Target, the ribosome maturation factor RimP from Leptonema: MEFALLKDIARRALSADADLFDLHLKRVRNGYHIQIELDGLKDPSGSVSLDECERFSKAFIELLDQAIGQEGLPDDLDAENYSLEVSSAGAERELRIPAEFERFRGRPLKIRYRTDEDKIHVGHGIFDGVDGTKIRFLGFVPRAPKKGRVRAPEPFVLELDRIEKVNLYLDV

Starting design, a 67-residue minibinder: SNEIPSRVEEADVVVDGKDAYLIRLFDKDGRLFREYIFFDENPTWIKIIVIEYHNGHPHRRIIWSRR

Co-folded model of the target and the binder:
């Protein structure tokens, strides 16, 4: 709840090529555990290299240690009682829709949506555009390794308010 | 995957000029699904790198740090 200073510190540790995907502060038995997920802005899958995770970790630790004792951090947080987990957003990260469709144009997606019968379906597609409230997708075959697949699947259209969740799809 | 490993490999290694300890976890099909790399050289914190694989492809990368 009082994440504003911690988020500000995380944003100050970012390189130009990364953004903050998520941040959690958890009370644990003998202190705190901080979890940070990074979004790689120039990677096609939003991935972040281990080198960047390490650089971010060191910068964040330095900045956090300098801020200990300020308002907006727990009173009992100190340099000796926290652990830090920095990770890349996974290869199958969730998209913030509709805002991130354009960013991941051309990437295989897994789309969870409701039918007109209010049933949950999962489709696979590639973002092709937006017409008002309608999202267009090109289809693709989820099992890309099969030799001899010759047909592109049919395009399809979903109403935005029917789409519940979209993830990058690692079709390997 | 998150399977219980069928085989575990361990080794003392050098990563970027630093001594480290490597643990690799393999599934029943002999596929690597997780690696741990432990560094004990940092004077201010301990570093552990975890790499998770999905069907042989890196899926997630995690750095743990504590003091």
């Amino acid at each position: 709840m009082e994440f504003a200073l911690l988020k500000d510190i995380a944003r100050r540790a970012l390189s130009a090529d990364a953004d903050l995907f998520d941040l959690h502060l958890k009370r644990v038995r003998n202190g705190y555990h901080i979890q940070i997920e990074l979004d790689g802005l120039k990677d096609p899958s939003g991935s972040v290299s281990l080198d960047e995770c390490e650089r971010f970790s060191k910068a964040f630790i330095e900045l956090l240690d300098q801020a200990i004792g300020q308002e907006g951090l727990p009173d009992d947080l100190d340099a000796e009682n926290y652990s830090l987990e920095v990770s890349s957003a996974g290869a199958e990260r969730e998209l913030r829709i509709p805002a991130e469709f354009e960013r991941f144009r051309g990437r295989p997606l897994k789309i969870r949506y409701r039918t007109d019968e209010d049933k949950i379906h999962v489709g696979h597609g590639i973002f092709d555009g937006v017409d008002g409230t309608k999202i267009r997708f090109l289809g693709f075959v989820p099992r890309a390794p099969k030799k001899g697949r010759v047909r592109a699947p049919e395009p399809f259209v979903l109403e935005l308010d029917r789409i519940e969740k979209v993830n990058l799809y690692l079709d390997v | 995957s998150n399977e219980i490993p069928s085989r575990v490999e361990e080794a003392d290694v050098v990563v970027d000029g630093k001594d480290a300890y490597l643990i690799r976890l393999f599934d029943k099909d002999g596929r690597l699904f997780r690696e741990y790399i432990f560094f004990d050289e940092n004077p201010t914190w301990i570093k552990i790198i975890v790499i998770e694989y999905h069907n042989g492809h890196p899926h997630r990368r995690i750095i743990w740090s504590r003091r």

The site on RimP combined an exposed strand, Tyr82 to Ala89, with a neighbouring helix bearing Leu50, Cys53, Glu54, Ser57, Lys58 and Ile61. The binder's fifth and last strand paired with that target strand through backbone hydrogen bonds, while side chains from its fourth and fifth strands lay against the helix. All structures and effects on binding described here were computed, and none was measured in an experiment.

## Design 1: Trp64→Tyr/Ser65→Asp/Arg66→Lys/Arg67→Glu

These edits rewrote the binder's C-terminus. Trp64 had rested against target His33 and Glu85, Ser65 had paired with the backbone of target Leu84, Arg66 had touched target Ser83, and Arg67 had formed a salt bridge with target Asp65.

Predicted binding was reduced, and the starting design remained the incumbent. The model could not place the variant reliably. Putting acidic residues near target Asp65 may have hurt, but no single edit could be blamed.

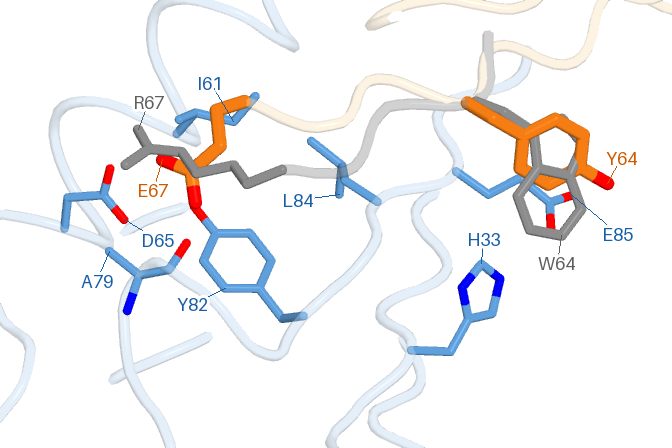
Trp64→Tyr and Arg67→Glu, laid onto the earlier pose near target His33, Asp65 and Glu85, with old side chains in gray, new ones in orange and target residues in blue. Throughout, dashed lines are the polar contacts of just the one model drawn; a bond that most other predictions lack is treated as absent in the text.

## Design 2: Ser65→Leu

Binder Ser65, whose only contact was its backbone bond to target Leu84, became leucine. The predicted effect was positive, and this design became the incumbent.

Leu65 kept the backbone bond and added packing against target Ile61. The larger, nonpolar side chain probably let one residue engage both the strand and the helix.

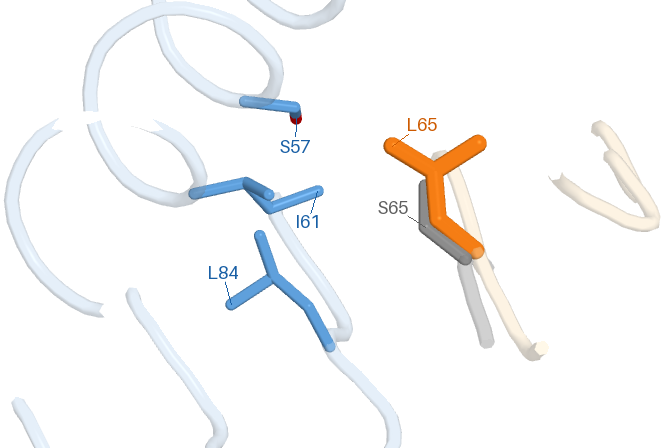
Ser65→Leu with target Ser57, Ile61 and Leu84.

## Design 3: Arg67→Lys

Lysine replaced the binder's terminal arginine, which had bridged to target Asp65, leaned on target Ala79 and hydrogen-bonded to that alanine's backbone. By the model, this variant was less likely to bind, so Arg67 stayed.

Lys67 made the same kinds of contact with the same partners, which left the loss unexplained. Arginine's broader charged group may have served both partners with better geometry.

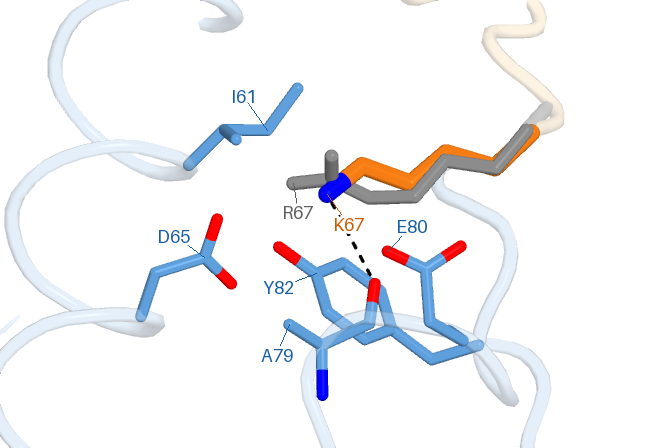
Arg67→Lys beside target Asp65, Ala79 and Glu80.

## Design 4: His54→Asn

On the binder's fourth strand, His54 had hydrogen-bonded to target Glu92 and lain against target Leu170. Changing it to asparagine reduced predicted binding, and the edit was dropped.

Asn54 only grazed Glu92, and binder Arg61 lost its backbone bond to target Ser88. The smaller side chain may have given this end of the interface less support.

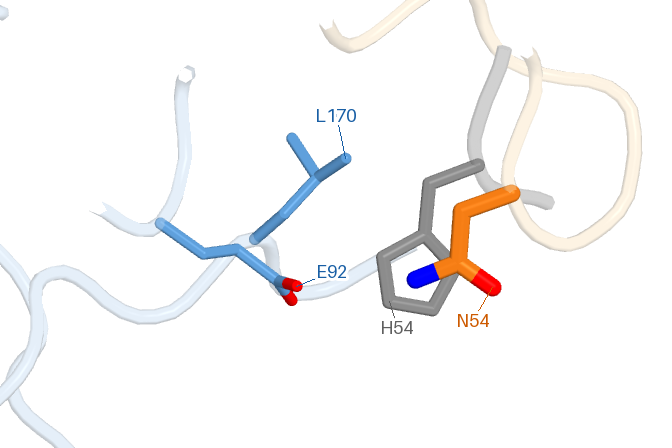
His54→Asn with target Glu92 and Leu170.

## Design 5: Asn42→Ser

Serine replaced Asn42, a binder loop residue with no stable target contact. Predicted binding improved greatly, giving a new incumbent with both Ser42 and Leu65.

Ser42 made no lasting contact either, but the binder moved. Its Glu41 gained a salt bridge to target Lys58, its His57 reached target Leu170, and its Arg60 took over from Arg61 against target Leu50. Backbone bonds from binder His59 to target Ala91 and from binder Arg61 to target Ser88 disappeared.

In effect, the strand pairing had slipped by one residue: binder Ile62 now paired with target Val86, and binder Trp64 with target Leu84. Because side chains alternate sides along a strand, both now faced the target helix, while Leu65 left it. This rearrangement plausibly produced the gain, though the contacts did not show why a loop edit would trigger it.

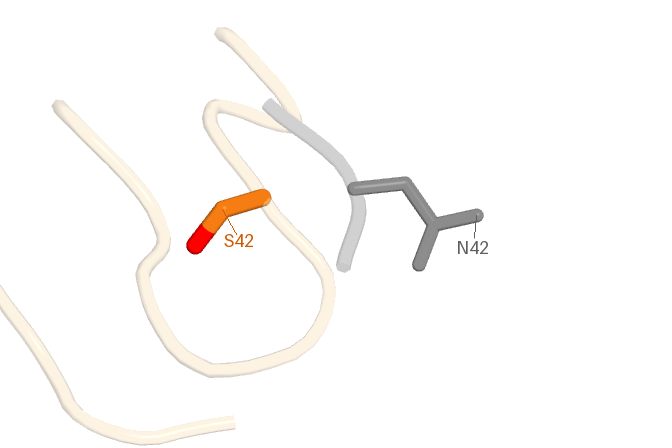
Asn42→Ser, with no target residue close enough to draw.

## Design 6: His54→Tyr

In the new pose, binder His54 had no consistent partner. Tyrosine at this position had a strongly negative predicted effect, and the incumbent stood.

Tyr54 merely brushed target Leu170. Elsewhere, binder Asp16 replaced Glu41 beside target Glu54 and Lys58, and binder Trp64 lost its packing on Glu54. The cost may have come from these distant adjustments more than from the tyrosine's own surroundings.

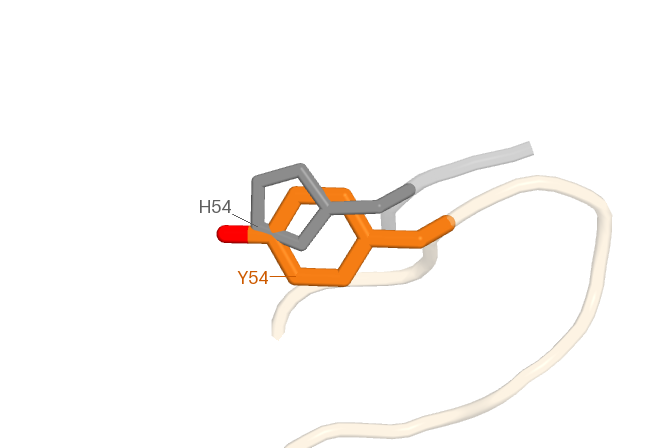
His54→Tyr, with no target residue within drawing range.

## Design 7: Ile62→Phe

Phenylalanine replaced binder Ile62, which had nestled against target Leu50, Cys53 and Glu54 while its backbone paired with target Val86. The model rated the variant much less likely to bind, and Ile62 was retained.

Phe62 kept all those contacts, but neighbouring binder Ile49 came away from Leu50. The ring was probably too bulky for a space that the two isoleucines had shared.

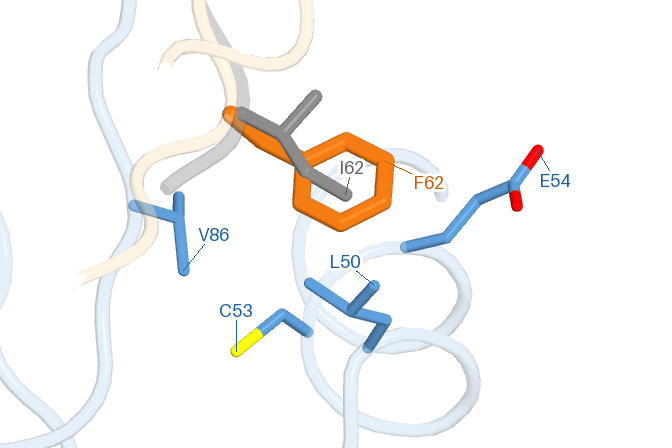
Ile62→Phe among target Leu50, Cys53, Glu54 and Val86.

## Design 8: Trp64→His

Binder Trp64 had spread across target Glu54, Ser57, Lys58, Ile61 and Leu84, with a hydrogen bond to Ser57 and a backbone bond to Leu84. With histidine in its place, predicted binding fell sharply, and the edit was discarded.

No dependable pose emerged. Histidine can also donate a hydrogen bond, but its smaller, more polar ring presumably could not cover the helix as the indole had.

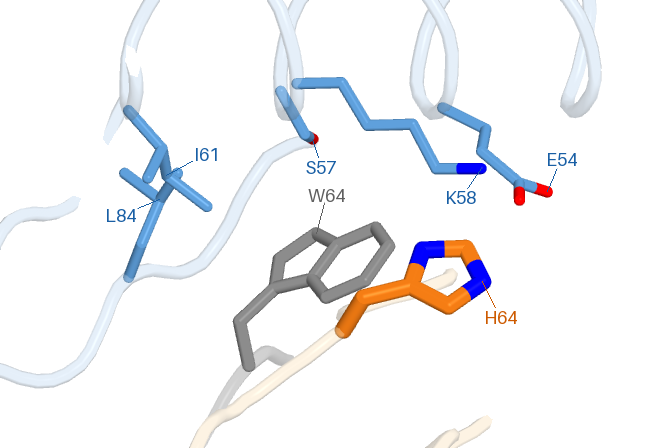
Trp64→His, laid onto the earlier pose, with target Glu54, Ser57, Lys58, Ile61 and Leu84.

## Design 9: Leu65→Glu

Binder Leu65, by now only skimming target Ser83, became glutamate. The predicted effect was large and negative, so leucine stayed.

The binder shifted, leaving Glu65 in faint contact with target Ser88 and taking binder Ile49 off target Leu50. Leucine's slight contact could hardly explain this. Glutamate may have supported the strand less well, or been unwelcome near the target's acidic Glu85.

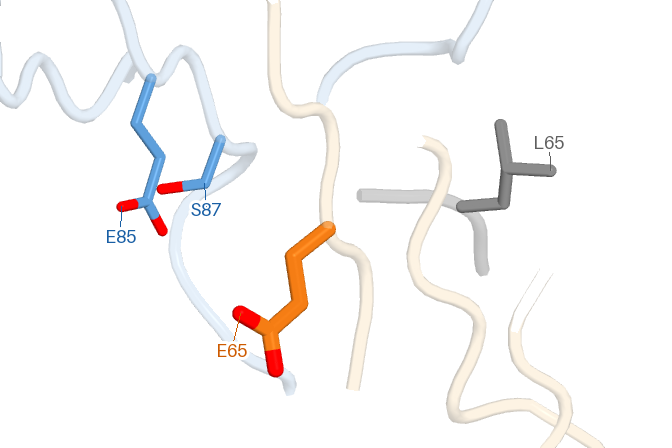
Leu65→Glu, with the old binder laid onto the new pose, near target Glu85 and Ser87.

## Design 10: Arg66→Asn

Asparagine replaced binder Arg66, which had formed a salt bridge with target Asp65, hydrogen-bonded to the backbone of target Ala79, and rested on target Ala79 and Glu80. Predicted binding was greatly reduced, and the incumbent was kept.

The model found no trustworthy placement. A short, neutral, polar side chain likely gave up the arginine's hold on this end of the site without supplying another.

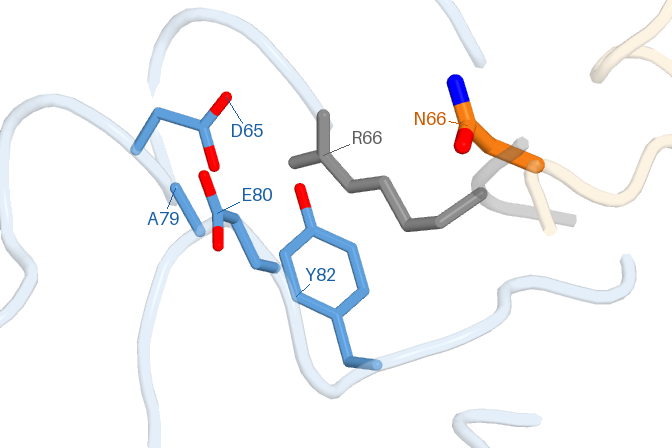
Arg66→Asn, laid onto the earlier pose, with target Asp65, Ala79, Glu80 and Tyr82.

## Design 11: Arg60→Pro

Binder Arg60, which had lain against target Leu50, became proline. Predicted binding was essentially unchanged, and the edit was not carried forward.

Pro60 made only glancing contact with target Leu50, Ser87 and Ser88. This suggested that neither the arginine's charge nor its backbone NH, which proline lacks, had contributed much in this pose.

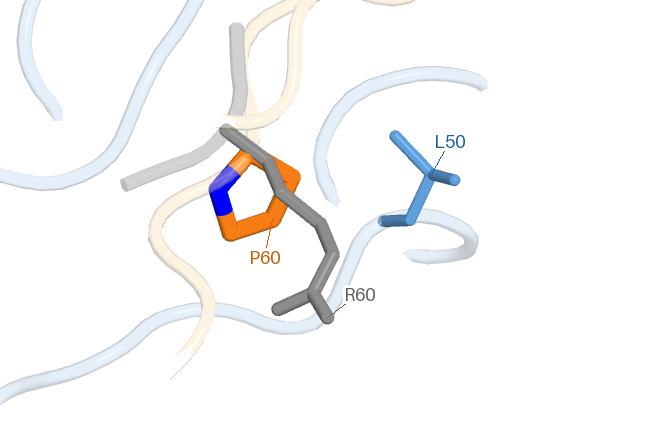
Arg60→Pro next to target Leu50.

## Design 12: Trp45→Val

Valine replaced Trp45 on the binder's fourth strand, where the ring had touched target Ile61 and Tyr82. By the model, the variant was about as likely to bind as the incumbent, which stayed in place.

Val45 had no regular contact, and binder Arg66 lost its packing on target Ala79. These contacts were apparently dispensable, perhaps in part because binder Trp64 also covered Ile61.

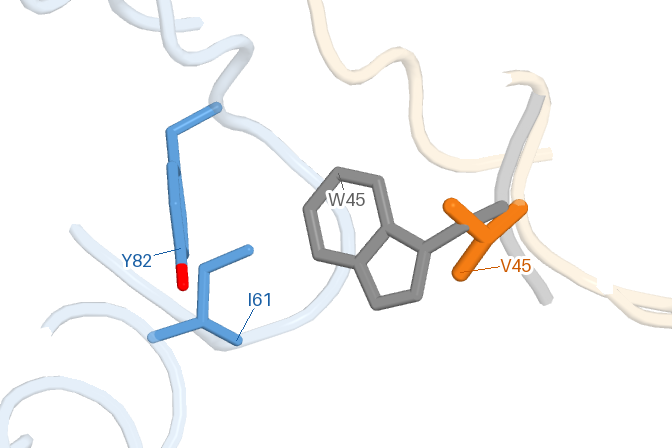
Trp45→Val with target Ile61 and Tyr82.

## Design 13: Arg66→Val

Binder Arg66, the partner of target Asp65, Ala79 and Glu80, was changed to valine. The predicted effect was negative, and the edit was set aside.

Val66 found no stable partner, and the pose moved. Binder Ile63 now paired with target Val86, while binder His57, Arg60 and Arg61 lost their packing on target Leu170, Leu50 and Glu85, respectively. Valine generally suits strands, so the likelier problem was losing an end contact that had helped fix the register.

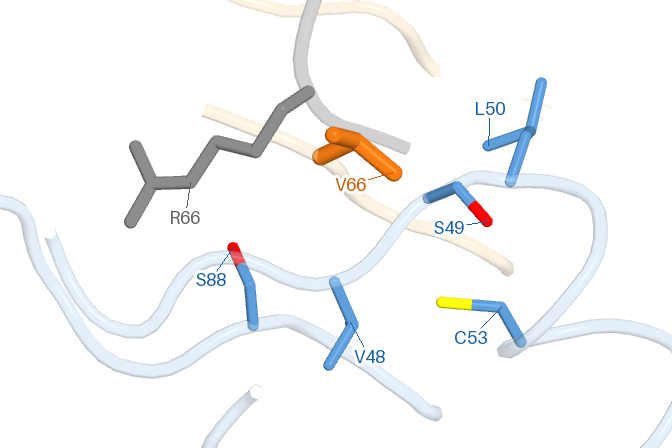
Arg66→Val, with the old binder laid onto the new pose, and target Val48, Ser49, Leu50, Cys53 and Ser88.

## Design 14: Arg7→Lys

Lysine replaced Arg7, on the binder's first strand and without a persistent target contact. The predicted effect was neutral, and the incumbent held.

Lys7 likewise stayed off the target, consistent with a mild, charge-preserving swap outside the interface. Binder Arg66 again lost its packing on target Ala79 at no evident cost.

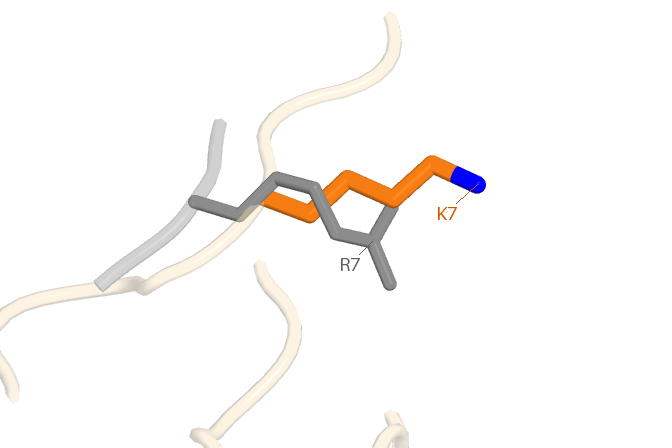
Arg7→Lys, with no target residue near enough to show.

## Design 15: Lys47→Arg/Arg60→Asn/Arg61→Met/Ile63→Leu

Binder Lys47 had made packing and a salt bridge with target Glu54, and binder Arg60 had touched target Leu50. Binder Arg61 and Ile63 had both rested on target Glu85, with Arg61 also bridging to it and reaching target Ser87. Together, the four edits reduced predicted binding, and none was kept.

Arg47 retained its salt bridge, while Met61 and Leu63 preserved the packing at their positions. Asn60 stayed on Leu50 and added bonds to the backbones of target Val48 and Ser88. However, the salt bridge to Glu85 was gone, as was the one from binder Arg66 to target Asp65. Binder Ile62 also left Leu50, and binder Trp64 left Glu54. These losses may have outweighed the new hydrogen bonds, though the edits' effects could not be separated.

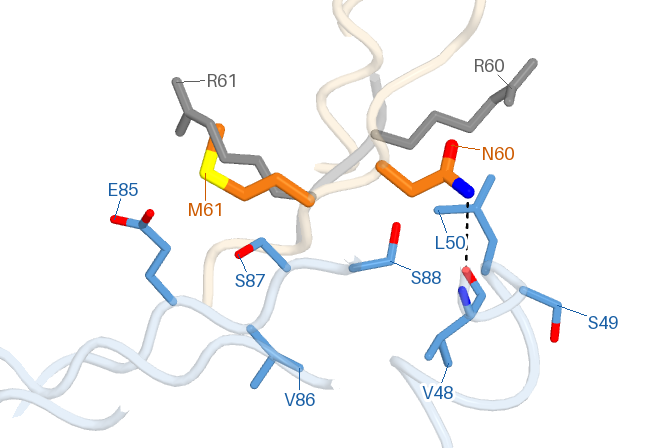
Arg60→Asn and Arg61→Met with target Val48, Leu50, Glu85, Ser87 and Ser88.

## Design 16: Ser42→Asp/His54→Tyr/Arg60→Tyr/Arg66→Pro

Binder Ser42 and His54 had lacked stable contacts, Arg60 had touched target Leu50, and Arg66 had engaged target Asp65, Ala79 and Glu80. With all four replaced, predicted binding improved, and this design became the incumbent.

Asp42 remained off the target, while Tyr54 settled against target Ala91 and Leu170. Tyr60 covered Leu50 and made a backbone bond to target Ser88, and Pro66 lay on target Tyr82 and Ser83. Binder Glu41 lost its salt bridge to target Lys58 but also escaped the like charge of target Glu54.

Ring packing at both ends of the site and longer strand pairing may have compensated for the lost salt bridges. Unlike valine, proline offered an alternative contact at position 66. No edit could be credited individually, and since Tyr54 alone had been strongly unfavourable, its effect seemed to depend on context.

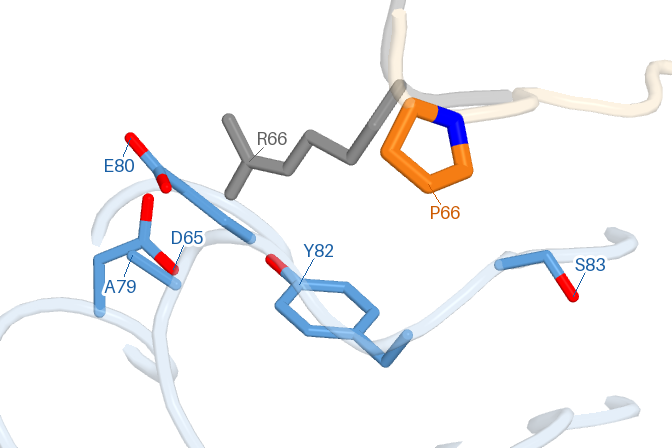
Arg66→Pro with target Asp65, Ala79, Glu80, Tyr82 and Ser83.

## Design 17: Leu65→Glu

Glutamate replaced binder Leu65 in the new incumbent, where the leucine still only brushed target Ser83. The variant was less likely to bind, by the model, and was not adopted.

Glu65 touched Ser83 just as lightly. Binder Asp16 approached target Glu54 and Lys58, and binder Lys47 gained packing on Glu54 as binder Trp64 lost it. A second loss in a different background suggested an indirect effect on how the strand sat.

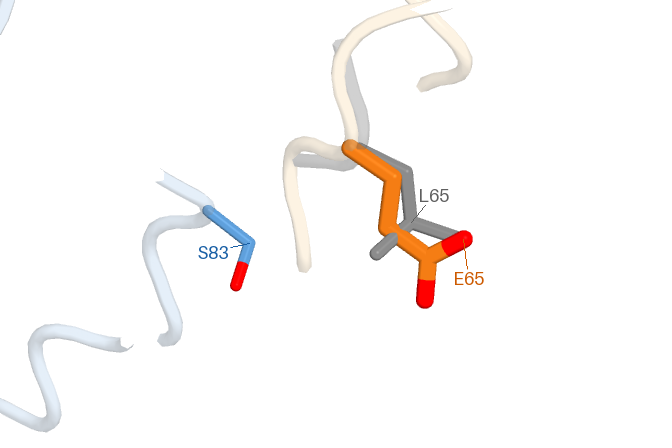
Leu65→Glu beside target Ser83.

## Design 18: Ile63→Thr

Threonine replaced binder Ile63, which had leaned on target Glu85. Predicted binding stayed about level, and the incumbent was retained.

Thr63 only skimmed target Leu84 and Glu85, and binder Arg61 lost its salt bridge to Glu85. This face of the strand appeared forgiving, perhaps helped by threonine sharing isoleucine's strand-friendly branching.

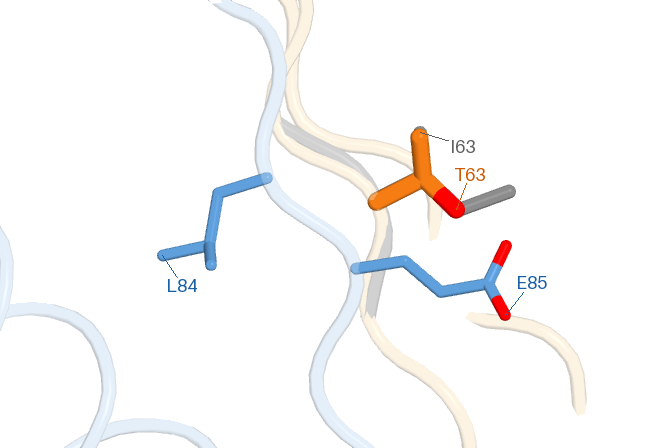
Ile63→Thr with target Leu84 and Glu85.

## What the predictions favored

The best design overall was Design 16, which differed from the start by Asn42→Asp/His54→Tyr/Arg60→Tyr/Ser65→Leu/Arg66→Pro. Its predicted binding was greatly improved over the starting design, and its interface was modelled with confidence.

Its sequence: SNEIPSRVEEADVVVDGKDAYLIRLFDKDGRLFREYIFFDEDPTWIKIIVIEYYNGHPHYRIIWLPR

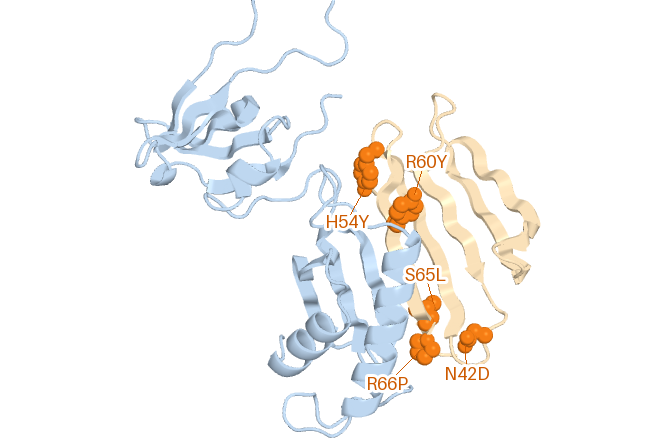
The whole final complex, with the target in pale blue, the binder in pale orange and side chains that differ from the start as orange spheres.

The predictions favored a binder strand paired with target Ser88, Val86 and Leu84 through binder positions 60, 62 and 64, whose side chains faced the target helix. The clearest preferences were a large aromatic tryptophan at 64 and a compact, branched isoleucine at 62. Binder Ile49 and Tyr60 joined the cluster around target Leu50, and binder Lys47 complemented target Glu54.

At the ends of the site, the model preferred a binder residue 66 that held the target, either arginine reaching Asp65 or proline lying on Tyr82 and Ser83. That proline, like the tyrosines at binder positions 54 and 60, was supported only as part of a combination. Binder positions 7, 45, 60 and 63 each tolerated the one substitution tried there alone.

The predictions argued against a smaller ring at binder position 64, a bulkier side chain at 62, an acid at 65, and asparagine or valine at 66. They also warned against treating residues with little contact as free to change, since edits at binder positions 42 and 65 moved the whole modelled pose.